Researcher: The target is a GNAT family acetyltransferase from the Pseudomonas syringae group.

Target sequence: MLYRFQGRRQHVADFWMGVADGHHRQDIGDELLKELSATACRWMNVKRLELTVFVDNEPAIALYKKNGFFIEGTHRKFAYRDGEYIDAFSMAAVY

Starting binder: SSYRLLEELREELADKIFEIARENGADGAVAYARAGDRILVIVLLRKKGEKIRVAYKLLETDSEDEEEVLELVAEYAEEALRRLNQ

Predicted complex (target, then binder):
């Protein structure tokens, strides 16, 4: 059953990125996301990139929106961080 | 594993990549995307005043253990970053 379910979502990739802090981060992050999305679409036949991001990560959310990601939902009390619960957005880009 | 454990492992990967880049006077970035058994890993390096250098790796694994997957990603990302730095 698991393999059949995975086959129906072979066009979907779960995505994550890490970029160093600082002002230079914005252009490197943008380039990384553009290269990854283009390569995933071309070489892996990906039609949907999806990710989860904490709601207070405003720089990352802005970068994702700039690159065609949309918020599709909110996972309430998604994780415990620094003594309190935090929500996360479900975001995706569709090609 | 919980999402918190996965996030911690991802941050460790990022920190290691940043350390290697910083030791060489550079900015670094890493990303990966998984679709089924396929994982695309991309690493970028930019030395001050130079063009961005990029390395790509397409990995295959049937592992459903996110820690094991991140170990594969980290192994290739670190190797790629060191190669790009040369």
């Amino acid at each position: 059953m698991l393999y059949r379910f995975q086959g129906r979502r072979q066009h979907v990739a779960d995505f994550w990125m890490g970029v160093a802090d600082g002002h230079h981060r914005q252009d490197i992050g943008d380039e990384l996301l553009k290269e990854l999305s283009a390569t995933a679409c071309r070489w892996m036949n990906v039609k949907r990139l999806e990710l989860t991001v904490f709601v207070d990560n405003e720089p990352a959310i802005a970068l994702y929106k700039k690159n065609g990601f949309f918020i599709e939902g909110t996972h309430r009390k998604f994780a415990y961080r620094d003594g309190e619960y935090i929500d996360a957005f479900s975001m995706a880009a569709v090609y | 594993s919980s999402y918190r454990l996965l996030e911690e492992l991802r941050e460790e990967l990022a920190d290691k990549i940043f350390e290697i880049a910083r030791e060489n006077g550079a900015d670094g970035a890493v990303a990966y995307a998984r679709a089924g058994d396929r994982i695309l890993v991309i690493v970028l390096l930019r030395k001050k005043g130079e063009k961005i250098r990029v390395a790509y790796k397409l990995l295959e694994t049937d592992s459903e253990d996110e820690e094991e997957v991140l170990e594969l990603v980290a192994e290739y990302a670190e190797e790629a970053l060191r190669r790009l730095n040369q």

Modeller: All structures and binding effects here are computed predictions, not laboratory measurements.

Researcher: What happens when the starting binder, our template, takes V30Y, R34H and E64L?

Modeller: Binder V30 rests against target W16, R34 pairs backbones with target D14, and E64 has no lasting contact. This mutant is predicted to diminish binding. The backbone bonds survive, but binder positions 13, 14 and 30 lose W16, suggesting that tyrosine disrupts the packing around that ring.

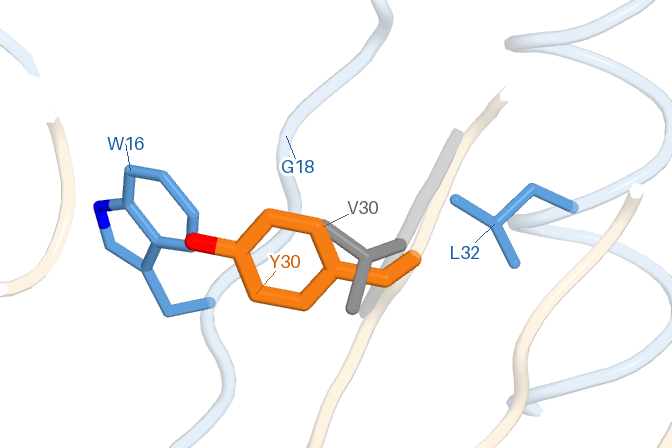
V30Y beside target W16 and G18, with the old side chain gray, the new one orange and target residues blue. Each close-up shows one of several predicted models, with close polar atoms joined by dashes; the text counts only contacts that most of the models share.

Researcher: What about R10Q, A31Q and I52F?

Modeller: Binder R10 forms a salt bridge with target D14 and touches W16. Binder A31 faces target M17 and L32, and I52 meets target E31. The modelled interface deteriorates. Q10 loses the bridge, while Q31 adds target L36 and F52 adds target I28. A polar amide may sit poorly in the hydrophobic patch around position 31.

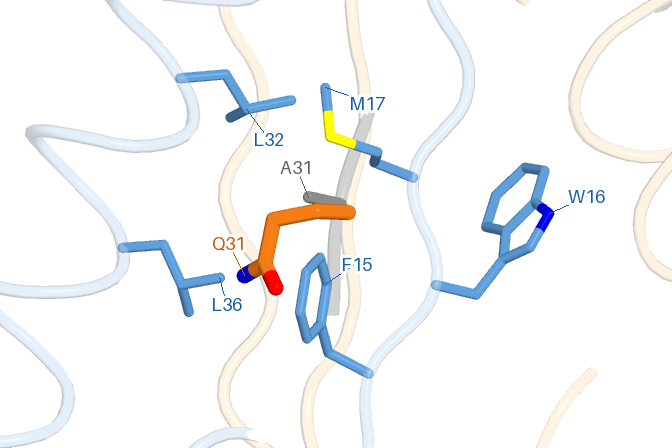
A31Q with target M17, L32 and L36.

Researcher: And V30H, A31I and I42V?

Modeller: Binder V30 and A31 contact the target's strand, while I42 lies against target helix residues L32, E35 and L36. The combination is expected to hurt. I31 additionally reaches target F15, L33 and L36, but H30 loses target W16 and V42 keeps only L36. Bulk at 31 may come at its neighbours' expense.

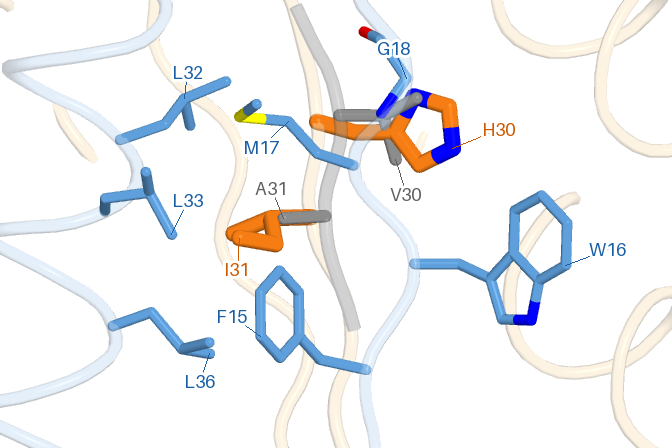
A31I and V30H with target F15, W16, M17 and L32.

Researcher: How do E7L and A31Y fare?

Modeller: Binder E7 touches target F54, and A31 tucks against target M17 and L32. The pair is predicted to be very harmful. L7 keeps F54, whereas Y31 trades M17 for target F15 and L36. The ring probably needs more room than this site offers.

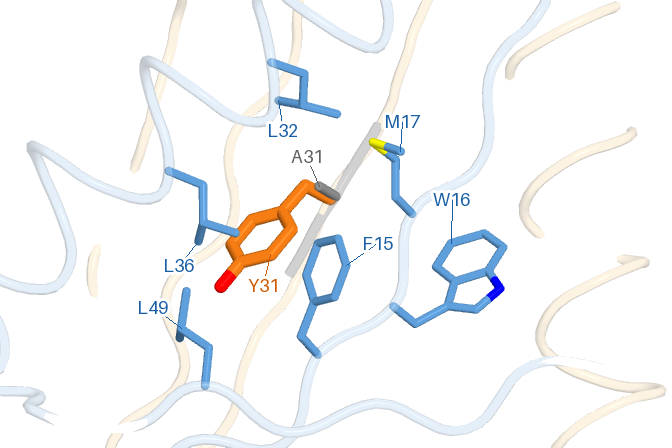
A31Y among target F15, M17, L32 and L36.

Researcher: What do A14M and E64Y do?

Modeller: Binder A14 touches target W16, and E64 has no steady partner. Predicted binding is about unchanged, so the template stays. M14 extends to target G18, V19 and A20, while binder F18 loses G18 and V19, perhaps an even exchange. Y64 stays unengaged, and binder R10 loses its salt bridge.

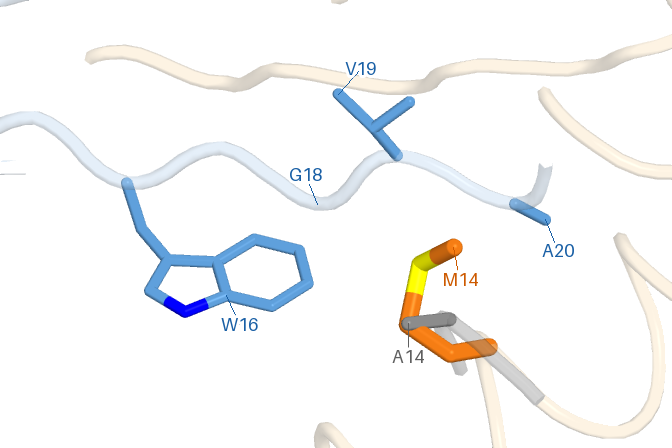
A14M with target W16, G18, V19 and A20.

Researcher: What about L13G with F18M?

Modeller: Binder L13 leans on target W16, and F18 covers target G18, V19 and A20. These mutations are expected to hurt. M18 keeps those partners, but G13 loses W16. Glycine removes hydrophobic surface and may also loosen the binder's helix.

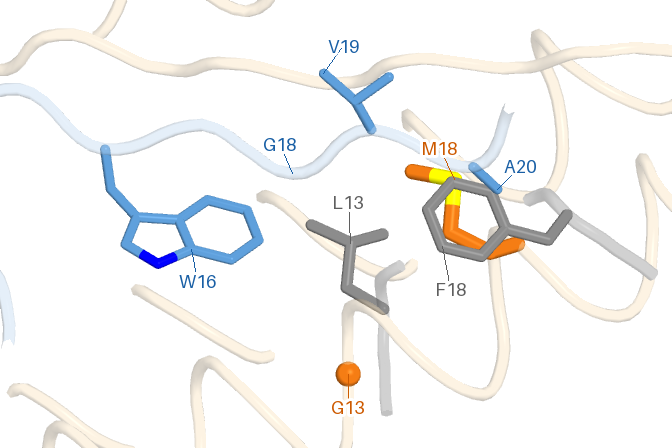
F18M and L13G with target W16, G18, V19 and A20.

Researcher: And R10F, A31W and L40I?

Modeller: Binder R10 contacts target D14 and W16, A31 meets target M17 and L32, and L40 sits against target T39, A40 and M44. The modelled interface deteriorates sharply. The binder cannot be placed reliably, so its new contacts are unknown. Crowding by tryptophan would fit the other enlargements at 31.

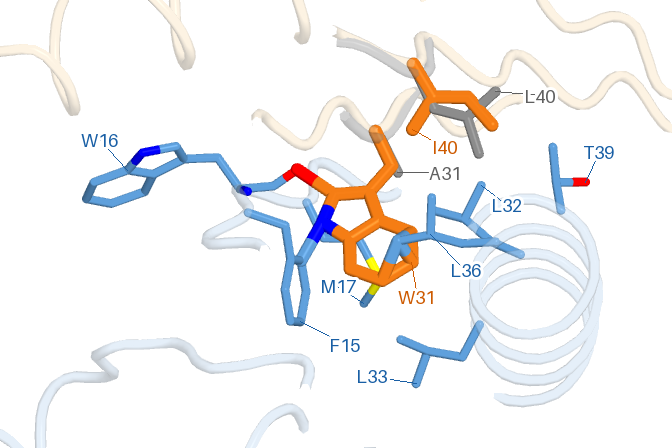
A31W and L40I with target M17, L32, L36 and T39.

Researcher: What comes of R4K and A35S?

Modeller: Binder R4 hydrogen-bonds to the backbone of target Y80, and A35 touches target A13. The pair is predicted to be harmless, but brings no clear gain and is not kept. K4 loses its bond, while S35 bonds to the backbone of target Q10 and V12, possibly compensating.

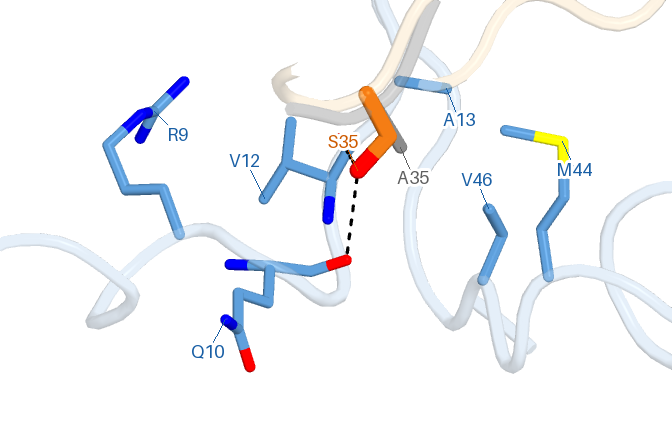
A35S near target Q10, V12 and A13.

Researcher: How about R10L, D27M and R34H?

Modeller: Binder R10 and R34 engage target D14 through side chain and backbone respectively, while binder D27 grazes target I28. This mutant is predicted to diminish binding. M27 contacts target A20, G22 and I28, and H34 keeps its backbone bond. However, the salt bridges from binder position 10 to target D14 and from binder R46 to target D27 disappear, which may outweigh the added packing.

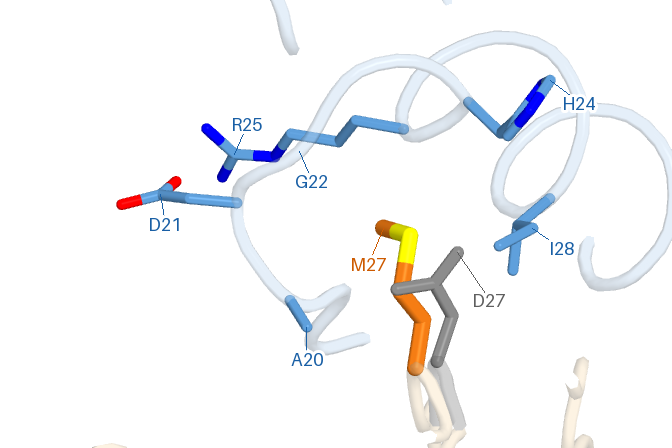
D27M with target A20, G22 and I28.

Researcher: What happens with R10N and V30A?

Modeller: Both original binder residues touch target W16, and R10 also bridges to target D14. The pair is predicted to be harmful. N10 keeps only W16, which binder A30 and A14 both lose. Alanine seems too short to stand in for valine.

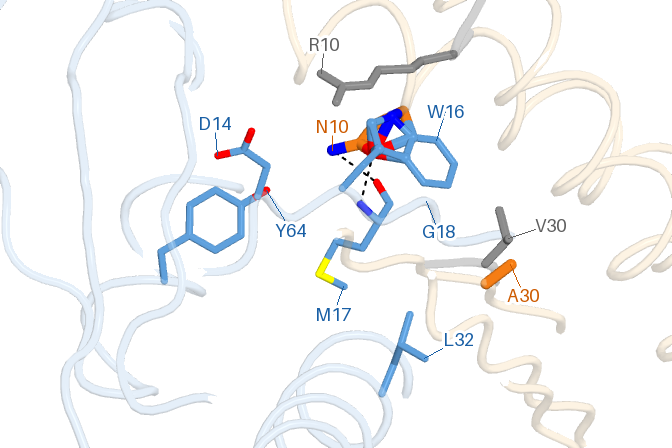
V30A and R10N with target D14, W16 and G18.

Researcher: And A14I, G28A and A31G?

Modeller: Binder A14 touches target W16, G28 has no stable contact, and A31 faces target M17 and L32. The modelled interface improves, and this mutant becomes the template. I14 spans target W16 and G18, A28 pairs backbones with target A20, and G31 only brushes the target. Binder R10 loses its bridge.

Glycine may let the strand settle while isoleucine fills space nearby, though no mutation is isolated. The A20 bond also appears in poorer mutants, so it is unlikely to explain the gain alone.

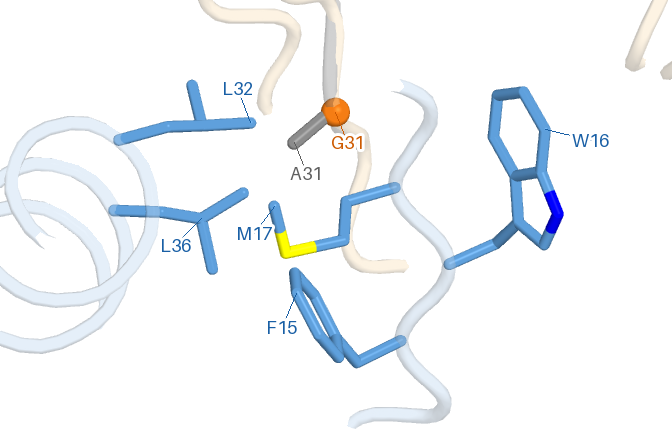
A31G opposite target W16, M17, L32 and L36.

Researcher: On that template, what do R10Q, D27E and Y56R do?

Modeller: Binder R10 touches target W16, and binder D27 now forms a salt bridge with target R25. Binder Y56 hydrogen-bonds to target E35 and touches T39. Predicted binding holds level, and the template stays. Q10 hydrogen-bonds to W16, while R56 forms a salt bridge with E35 and reaches target W43. E27 leaves R25 for the negatively charged target D21, possibly cancelling those gains.

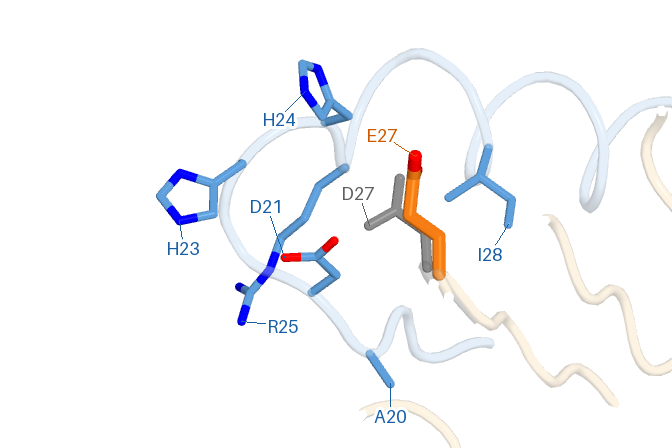
D27E near target D21, R25 and I28.

Researcher: What about I14A, I42V and R46E?

Modeller: Binder I14 covers target W16 and G18, and I42 meets target L32, E35 and L36. Binder R46 bridges to target D27 but lies near the positive target R25. The set is expected to be neutral and is not adopted. A14 loses G18, V42 loses E35, and E46 merely skims target I28. Relieved repulsion and binder R10's restored bridge may offset the losses.

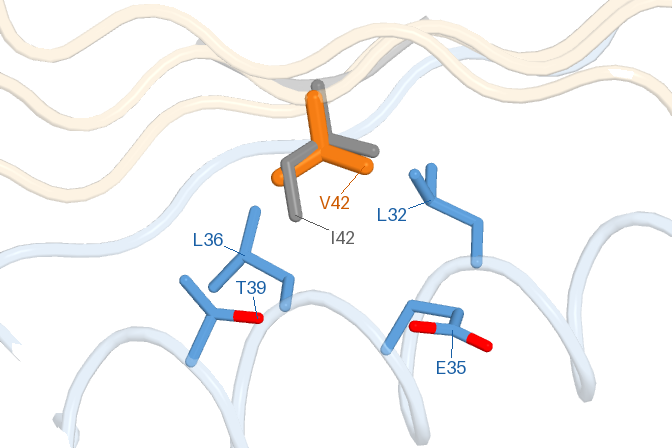
I42V with target L32, E35 and L36.

Researcher: How do Y32F, L40Y and L44F fare?

Modeller: Binder Y32 pairs backbones with target W16 and rests against it. Binder L40 meets target T39, A40 and M44, and L44 meets target I28, E31 and L32. This mutant is predicted to diminish binding greatly. F32 keeps its contacts and F44 adds target E35, but Y40 exchanges A40 and M44 for target L36, and binder Y56 loses its hydrogen bond. The new rings probably crowd the target's helix.

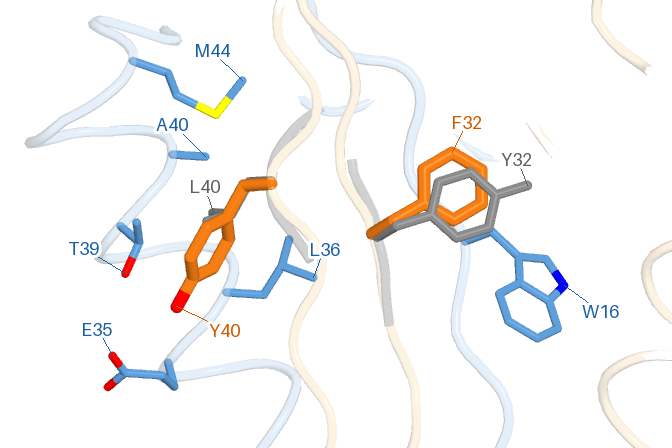
L40Y and Y32F with target W16, L36, T39 and M44.

Researcher: And V30P, R34D and L58F?

Modeller: Binder V30 and R34 pair backbones with target G18 and D14 respectively, and L58 touches target M44. These mutations are expected to hurt badly. D34 gains a salt bridge with target R4, and F58 adds target T39 and W43. P30 retains target W16 and a bond to G18, but binder A28 loses its bond to target A20. Proline, lacking an amide hydrogen, may distort the strand pairing.

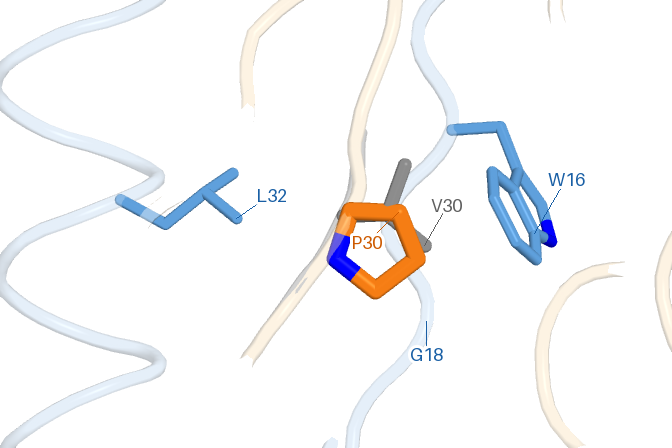
V30P beside target W16, G18 and L32.

Researcher: What comes of L44A with Y56R?

Modeller: Binder L44 lies against target I28, E31 and L32, and Y56 against target E35 and T39. The pair is predicted to boost binding and joins the template. A44 keeps I28 and L32. R56 forms a salt bridge with E35, hydrogen-bonds to T39 and touches target W43, despite the positive target R42 nearby.

A smaller residue at 44 may let the sheet settle against the helix while arginine complements E35. Y56R also occurs in an earlier, neutral mutant, so its own share is uncertain.

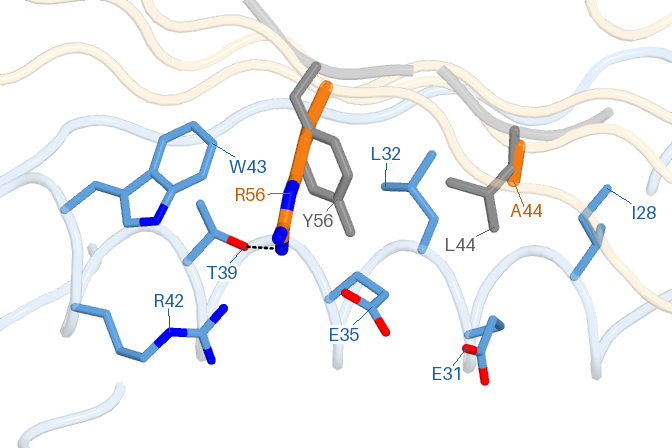
Y56R and L44A with target I28, L32, E35, T39 and W43.

Researcher: From there, what do F18Y, D27E and D62R do?

Modeller: Binder F18 touches target A20 and D21, binder D27 bridges to target R25, and D62 grazes target R4. The modelled interface is about as good as before, so the template stays. Y18 keeps A20, E27 leaves R25 and approaches D21, and R62 finds no partner. The contacts do not explain why the poorer charge pairing is tolerated.

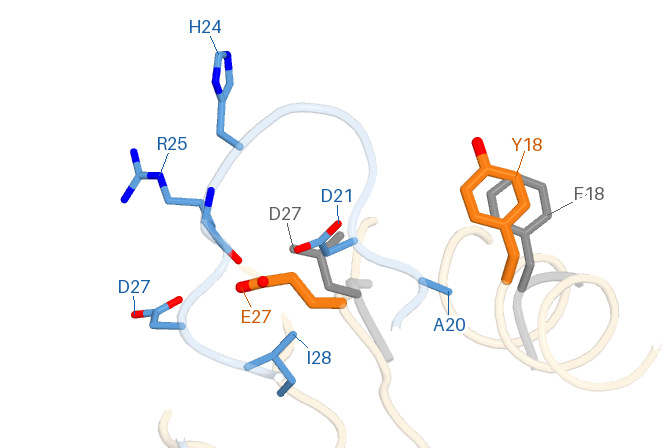
D27E and F18Y with target A20, D21 and R25.

Researcher: What about E7V, F18Y and A28V?

Modeller: Binder E7 touches target F54, F18 meets target A20 and D21, and A28 pairs backbones with A20. These mutations are predicted to be harmless, but are not carried forward. V7 only brushes target F54 and F78, Y18 keeps A20, and V28 preserves the backbone bond, which presumably depends little on the side chain.

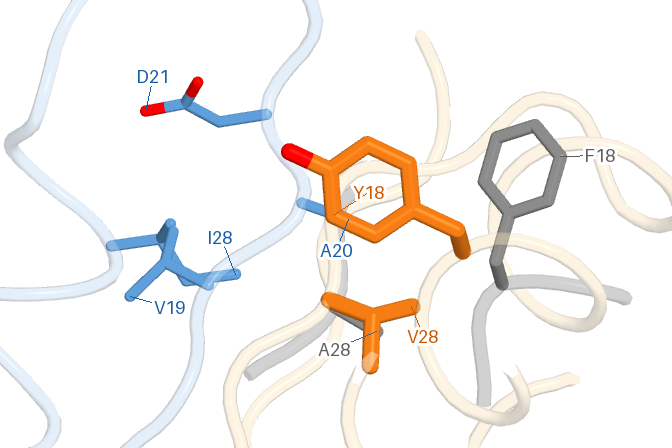
A28V and F18Y near target V19, A20 and D21.

Researcher: Which design comes out best overall?

Modeller: The one carrying A14I, G28A, A31G, L44A and Y56R. It is predicted to bind better than the starting binder, with a confidently modelled interface.

Final sequence: SSYRLLEELREELIDKIFEIARENGADAAVGYARAGDRILVIVALRKKGEKIRVARKLLETDSEDEEEVLELVAEYAEEALRRLNQ

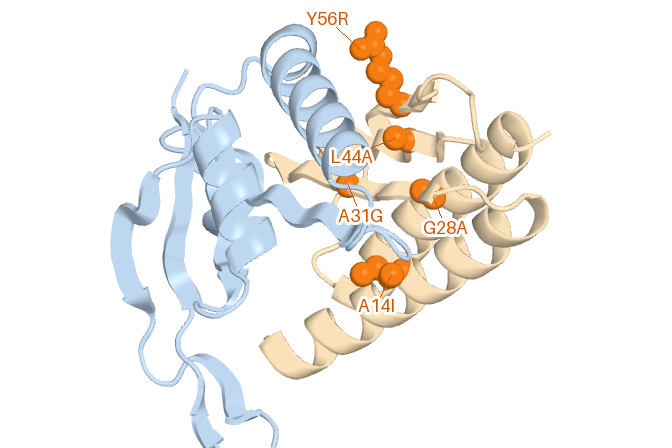
The final complex, with the target pale blue, the binder pale orange and side chains that differ from the start as orange spheres.

Researcher: What does this target want from a binder?

Modeller: The predictions favor a binder strand whose positions 28, 30, 32 and 34 pair backbones with target A20, G18, W16 and D14. Around target W16, they favor hydrophobic cover from binder L13, I14, V30 and Y32, although alanine and methionine appear tolerable at 14. Position 31 does best tiny, as glycine or alanine.

Against the target's helix, they favor moderate aliphatic side chains at binder positions 40, 42 and 58, with alanine at 44 accompanying an arginine at 56 that faces target E35. The salt bridges to target D14 and R25 look dispensable.

Because the mutations come in groups, individual preferences remain inferences. Still, the predictions argue against anything larger than alanine at binder position 31, replacing valine at 30, glycine at 13, and aromatic rings together at 40 and 44.